The target is a rhodanese-like domain-containing protein from a Pseudobdellovibrionaceae bacterium: MTSDFSLREIGGFQFENLIRNRIPFLLFNLGADTKGLFPSYHQGHLERQTIQGSQDEAVIKIREAAAPAEQAIVLLSQDGRSCELVATQLEEAGYTNVYWVKGGMNSLRQEITGG

The starting design is a 77-residue minibinder: EEEEVRARRDGFELTALRDKKSGEYLIIVRDRESNSNPSIYNVEPGGRIRFFASYRELSDAEKEVVELFKKLFLEEQ

Predicted starting complex, target first:
Amino acid sequence: MTSDFSLREIGGFQFENLIRNRIPFLLFNLGADTKGLFPSYHQGHLERQTIQGSQDEAVIKIREAAAPAEQAIVLLSQDGRSCELVATQLEEAGYTNVYWVKGGMNSLRQEITGG
Amino acid sequence: EEEEVRARRDGFELTALRDKKSGEYLIIVRDRESNSNPSIYNVEPGGRIRFFASYRELSDAEKEVVELFKKLFLEEQ
Repeated sequence: MTSDFSLREIGGFQFENLIRNRIPFLLFNLGADTKGLFPSYHQGHLERQTIQGSQDEAVIKIREAAAPAEQAIVLLSQDGRSCELVATQLEEAGYTNVYWVKGGMNSLRQEITGG
Repeated sequence: EEEEVRARRDGFELTALRDKKSGEYLIIVRDRESNSNPSIYNVEPGGRIRFFASYRELSDAEKEVVELFKKLFLEEQ
């Protein structure tokens, strides 16, 4: 199987390389526990890219951050379930470059630290 | 695990990262002479390329670099 992911879903390979290669993006964290995901240097960078908030707050907080419509936005929740709904809300609000982590932090931590 | 290949052409630098488990690539294309954001793409083992974190449509020069990468890497498969 070449890919299990929709066009908007990403996994640990993509996520880790956004951080390692300093690709500009904005992480909207829907309550996931991100502690200890990367070594301190990369962990600090991750934290600086992150907006914390609830599902209801995503559009408002991303607008308050003055993100342009084409801003790469990655959504993260603990288990991945609510991300597609939030992505739809962001797309309806005019954001054209929205992705989410398949399986959420649970899957991401396994991929990054368990590999 | 990852493999990394770098190449240059016409003022662009291409970095290809291959995930050995899935056979997927990430292609990062940087314009070495501007401060523009890089383009980054996910390439599936079958050669399908999709945008992932690109802030603009590919320029003709960037498309040429991506096509050169596909030719070099897919022909070796």

The site centres on a target helix carrying F13, Q14, E16, N17, L18, R20 and N21. Around it lie L7, I10, the R22–P24 loop, A72, N97 and the strand residue Y99. The binder lays its strands against the helix, with L17, D19, E24, L26 and I28 along the contact, while a loop brings its F52 against the target's I10, Q14, L18 and Y99.

None of these binders has been made or tested, and all structures and binding effects are computed predictions. Each step makes substitutions in the baseline, the best design so far, and is compared with it.

The first step is R18Q, and for this variant, binding probably stays about the same. Binder position 18 lies on a strand and only grazes the target's F13 as either arginine or glutamine, so its charge appears to matter little here. The baseline is unchanged.

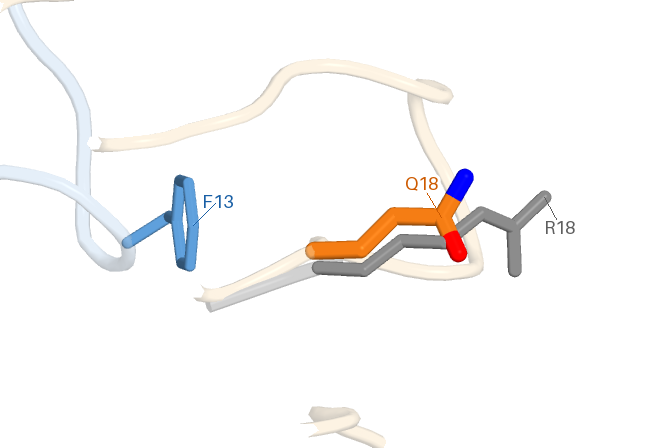
R18Q beside the target's F13, with the old side chain in gray, the new one in orange and target residues in blue. Only one of the repeated predictions is pictured each time, with dashes for its possible hydrogen bonds; the text counts only contacts that most of the models share.

Carrying L17Y/S39T/N42D, the binder is predicted to attach far less firmly. In the baseline, its L17 rests on the target's F13 and N17, its S39 has no lasting contact, and its N42 hydrogen-bonds to the target's Q14. Aspartate would remove that amide's donor group and add a charge. However, the variant has no reliable pose, and the three substitutions cannot be separated. All are dropped.

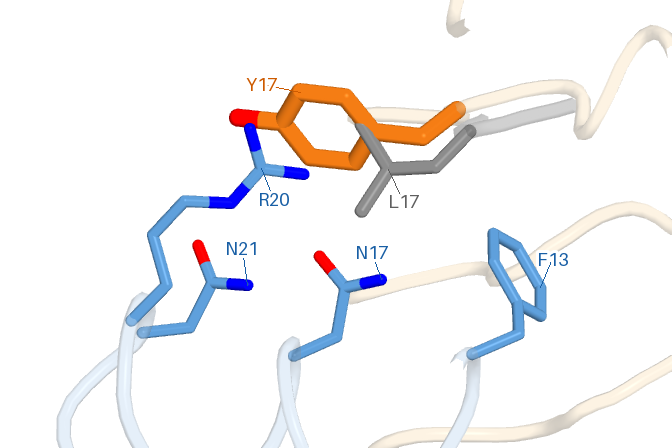
L17Y with the target's F13, N17, R20 and N21.

The predicted outcome of L26F/P45K is a loss of binding. The binder's L26 sits against the target's F13, Q14 and N17, whereas its P45 is in a loop with no stable target contact. A rigid ring may fit poorly against the helix, or removing proline may loosen the loop. With no dependable pose to decide between these, the baseline stands.

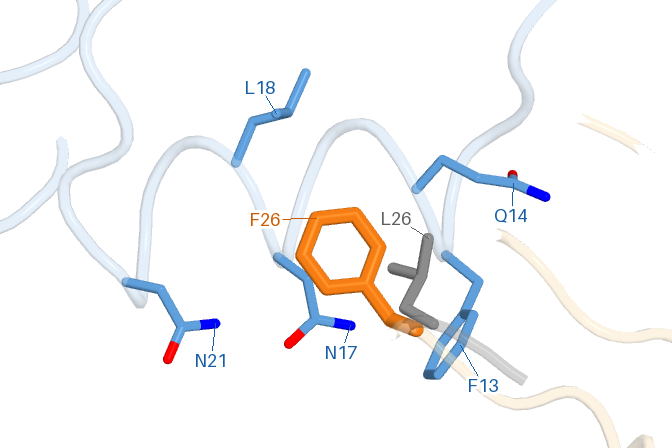
L26F with the target's F13, Q14, N17, L18 and N21.

Basically, L17Y/N37P/F51P pushes predicted binding upward. The binder's Y17 keeps leucine's contact with the target's F13, P37 lies on the target's P24 as asparagine did, and position 51 still only brushes the target's Y99. The binder's Y55 also gains a hydrogen bond to the target's A72 backbone. The prolines may stiffen the binder in a useful shape, though no substitution can be credited alone. This becomes the baseline, and it suggests that L17Y was not by itself the trouble earlier.

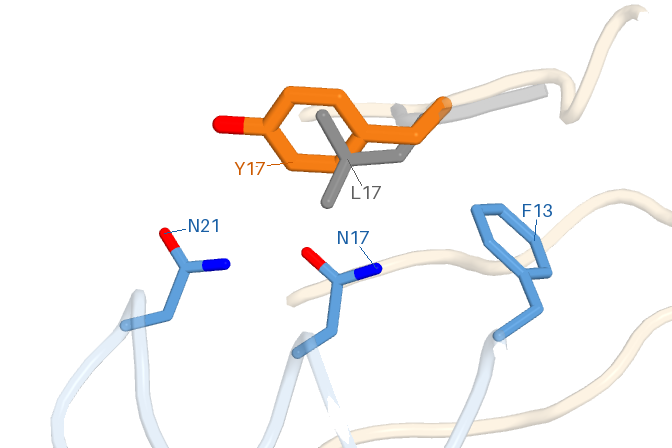
L17Y with the target's F13, N17 and N21.

In the F52Y variant, the modelled interaction is greatly weakened. The binder's F52 nestles among the target's I10, Q14, L18 and Y99, and the tyrosine version cannot be placed with confidence. The only addition is a hydroxyl, so this largely hydrophobic pocket probably lacks either room or a hydrogen-bonding partner for it. Phenylalanine stays.

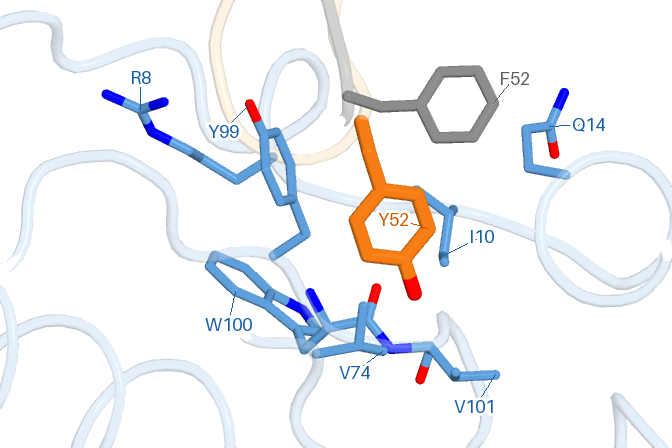
F52Y laid onto the earlier design's pose, with target residues including I10, Q14, V74 and Y99.

For the R18W/R50I/F52A variant, binding probably deteriorates sharply. The binder's R18 is marginal to the interface, but its R50 leans on the target's L7, and alanine at 52 would leave the pocket mostly empty. That cavity is a plausible cause, although there is no reliable pose and the other substitutions may contribute. The baseline stands.

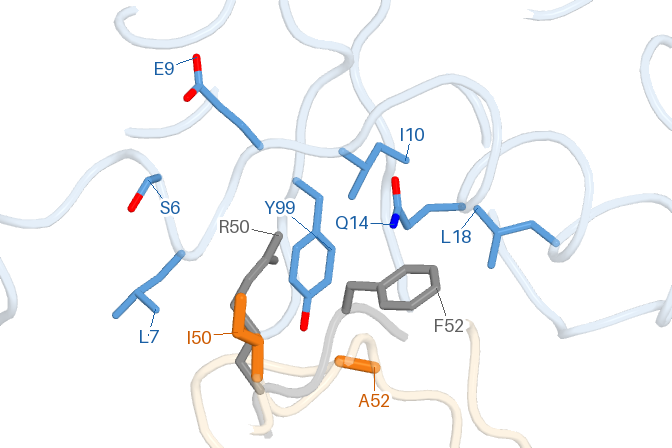
F52A and R50I laid onto the earlier design's pose, with target residues including L7, I10, L18 and Y99.

Carrying R18L/R30D, the binder is expected to attach much less firmly. Its R30 donates a hydrogen bond to the backbone of the target's N21. Aspartate is shorter and cannot donate to a carbonyl, which makes it a likelier culprit than the peripheral R18L. No convincing pose emerges, and neither substitution is kept.

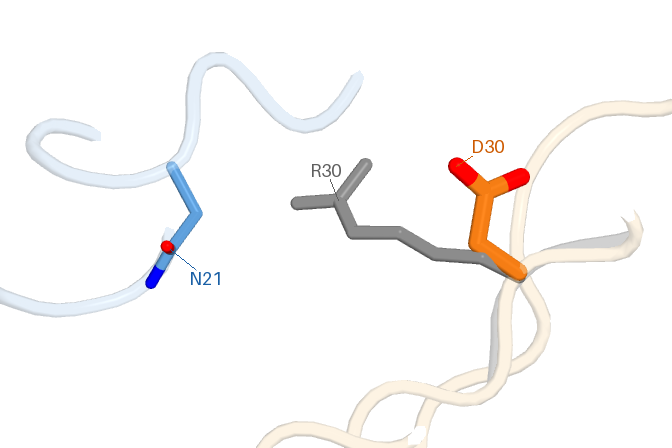
R30D with the target's N21.

The computed outcome of D19T/L26M/F52R is a large loss of binding. The binder's D19 and L26 both touch the target's F13, so this step alters the helix contact and the pocket together. Burying arginine's charge near the target's I10 and L18 should be costly, but the variant has no trustworthy pose to confirm that reading. It is discarded.

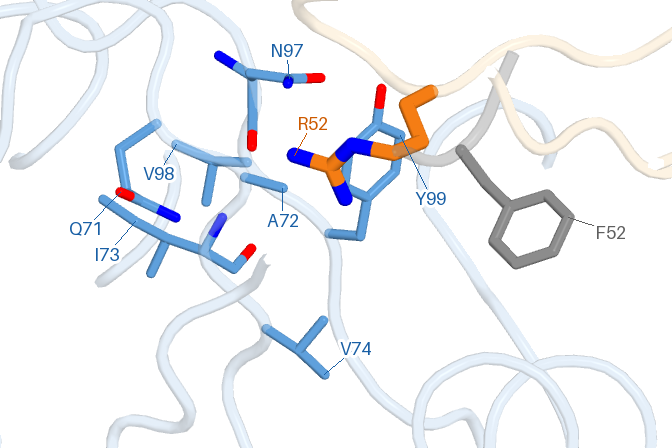
F52R laid onto the earlier design's pose, with target residues including A72, V74, N97 and Y99.

Basically, L26Q/I28V drives predicted binding strongly upward. The binder's L26 lay on the target's F13 and N17; Q26 lies on F13 and Q14 and hydrogen-bonds to N17. Glutamine seems to suit this partly polar surface because its methylenes can pack while its amide pairs with another amide. The smaller V28 keeps the contact with the target's N21, and the two substitutions share the credit.

Contacts shift elsewhere too. The binder's Y17 reaches the target's R20, and a backbone hydrogen bond to the target's N97 passes from S54 to A53. The gain comes even though the binder's E2 nears the like-charged target E16, and its N42 and Y55 lose hydrogen bonds to the target's Q14 and P24, respectively. This is the new baseline.

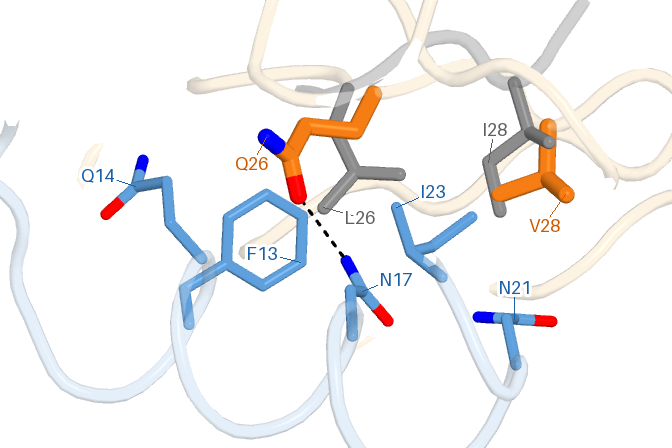
L26Q and I28V with the target's F13, Q14, N17, N21 and I23.

In the E2W/A53Y/S54V variant, the predicted interaction is severely weakened, and the pose becomes uncertain. Tryptophan removes the repulsion between the binder's E2 and the target's E16, but also the salt bridge to the target's R20. The binder's S54 has no persistent contact, while its A53 makes backbone hydrogen bonds to the target's N97 and Y99, a close approach that tyrosine might obstruct. The baseline stands.

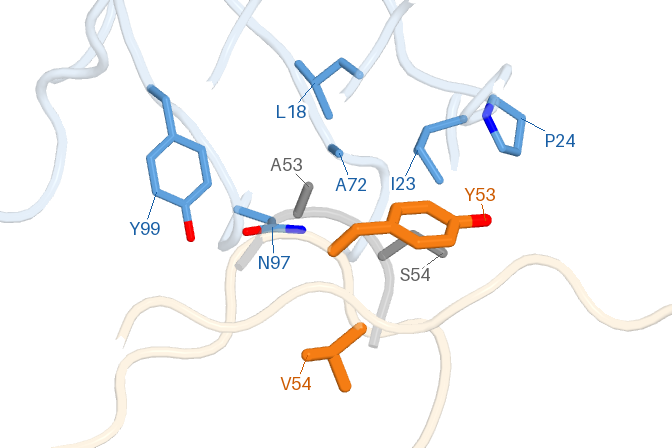
A53Y and S54V with target residues including L18, P24, N97 and Y99.

For the Y17Q/R30L variant, binding probably falls steeply. By now the binder's Y17 spans the target's F13, N17, R20 and N21 and hydrogen-bonds to N21. Q17 keeps only the F13 packing, with a hydrogen bond to the target's N17, and L30 loses arginine's bond to the N21 backbone. Losing both the broad ring and the bonds to N21 could explain the drop. Neither substitution is kept.

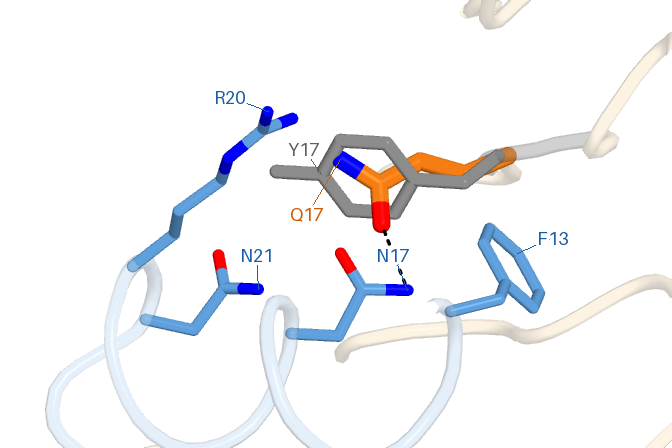
Y17Q with the target's F13, N17, R20 and N21.

Carrying R18Q/Y25I, the binder is predicted to attach more firmly. Both positions merely skim the target's F13 before and after, so their own contacts do not explain the gain. Elsewhere, the backbone bonds to the target's N97 and Y99 move from the binder's A53 to F52, its Y55 settles on the target's P24, and its E2 is no longer close to the target's E16. R18Q was neutral in an earlier baseline, which hints at an indirect effect of Y25I without isolating it. Both are carried forward.

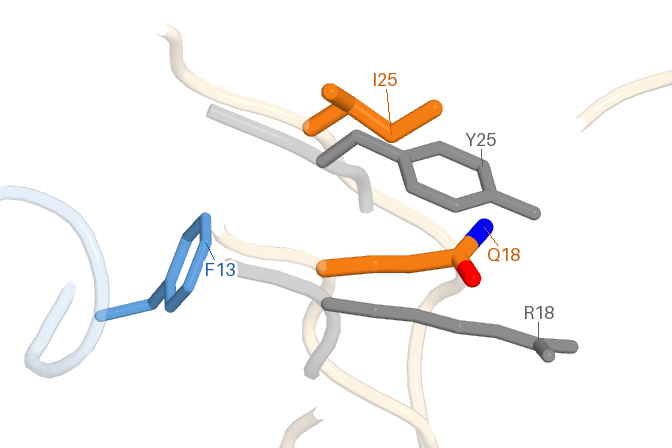
R18Q and Y25I beside the target's F13.

The predicted outcome of V28T/F52W is a heavy loss of binding, with no reliable pose. Threonine puts a hydroxyl where the binder's V28 meets the target's N21. Tryptophan is aromatic like F52 but larger, and may overfill the pocket beside the target's L18 and Y99. Either could contribute, and the baseline stands.

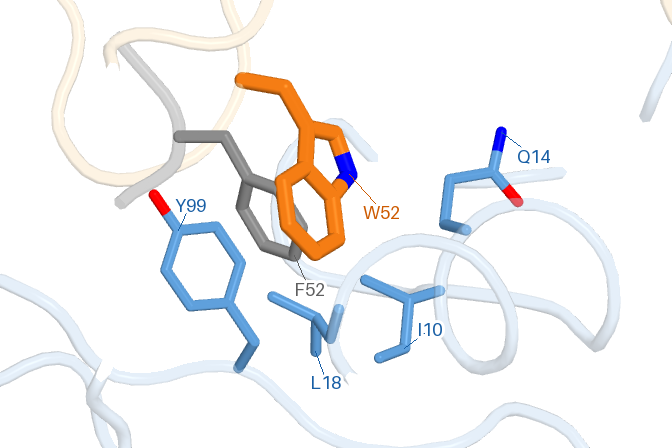
F52W with the target's I10, Q14, L18 and Y99.

Basically, A53R sends predicted binding far downward. The binder's A53 lies just within reach of the target's L18, I23, P24, A72 and N97. The variant cannot be placed reliably, but a long, charged side chain probably does not fit this enclosed spot. A residue with only light contacts can still matter by being small, and alanine stays.

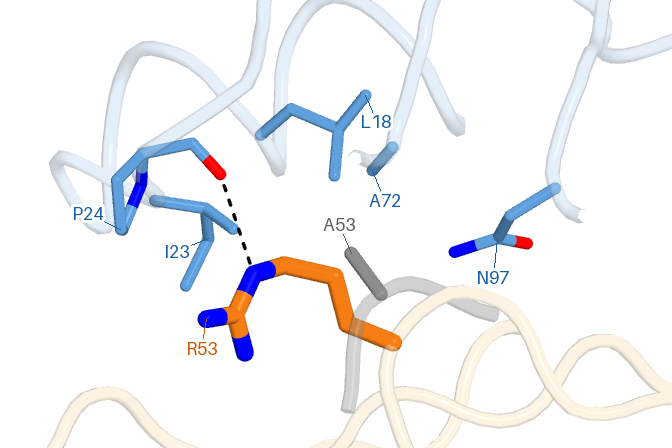
A53R with the target's L18, I23, P24, A72 and N97.

In the S39T variant, the modelled interaction is strengthened. Either side chain only grazes the target's I23, so direct contact offers little explanation. Threonine's branched shape favors strands and may steady this one. The backbone bonds to the target's N97 and Y99 return to the binder's A53, and its S54 replaces Y55 on the target's P24. S39T joins the baseline, leaving N42D as the main suspect in the second step, though the surrounding sequence differed there.

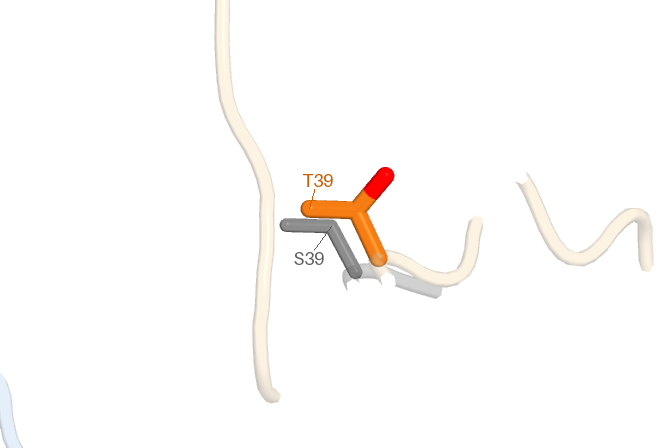
S39T, with no target residue close enough to be drawn.

For the Y17F/F52H variant, binding probably worsens greatly, and no dependable pose is found. Phenylalanine at binder position 17 lacks the hydroxyl available for bonding to the target's N21. Histidine at 52 puts a smaller, more polar ring into the pocket. The two effects are not separated, and both substitutions are dropped.

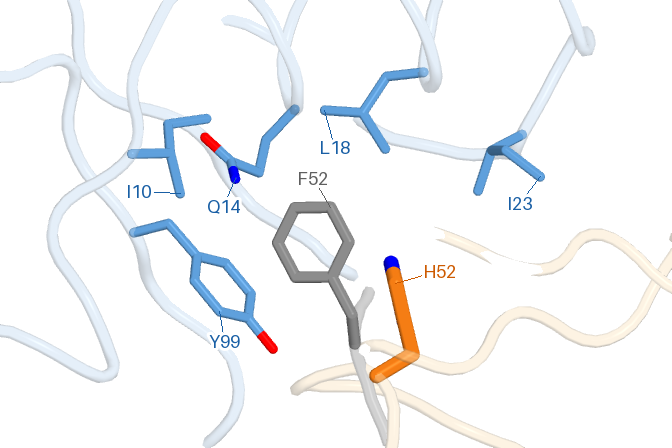
F52H laid onto the earlier design's pose, with the target's I10, Q14, L18, I23 and Y99.

The best design overall is therefore the baseline reached with S39T, carrying L17Y/R18Q/Y25I/L26Q/I28V/N37P/S39T/F51P. It is predicted to bind far better than the start, with a confidently modelled interface: EEEEVRARRDGFELTAYQDKKSGEIQIVVRDRESNSPPTIYNVEPGGRIRPFASYRELSDAEKEVVELFKKLFLEEQ

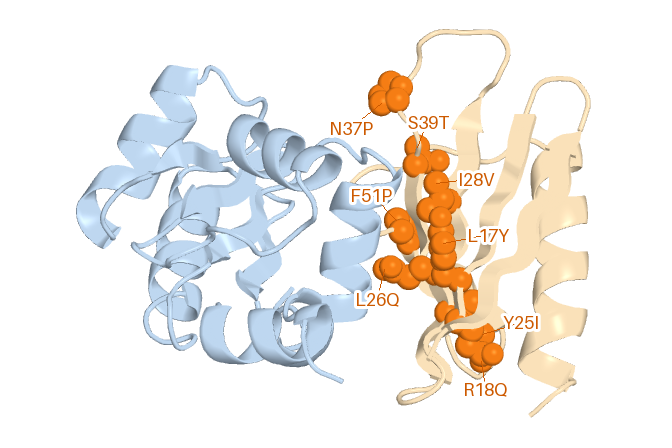
The whole final complex, with the target in pale blue, the binder in pale orange and side chains that differ from the start as orange spheres.

For this target, the predictions favor phenylalanine at binder position 52, in the pocket formed by the target's I10, Q14, L18 and Y99. Beside it they favor a small residue at 53, where the loop backbone can bond to the target's N97 and Y99. Every variant replacing either residue fares much worse, although only F52Y and A53R are tried alone.

Along the target helix, the predictions favor side chains that both pack and hydrogen-bond. These are the binder's Y17, reaching from the target's F13 to N21, and its Q26, paired with the target's N17 and accompanied by a compact V28. The best design also retains R30 for the target's N21 backbone and the acidic E2 and E24 for the target's R20 and Q14. The binder's P37, P38 and I40 give nonpolar cover to the target's I23 and P24, and threonine is preferred at 39.

The predictions argue against changing the size or polarity of the ring at 52 and against bulk at 53. On weaker evidence from combined substitutions, they also discourage phenylalanine at 26, aspartate at 42, and giving up the hydrogen-bond donors at 17 and 30.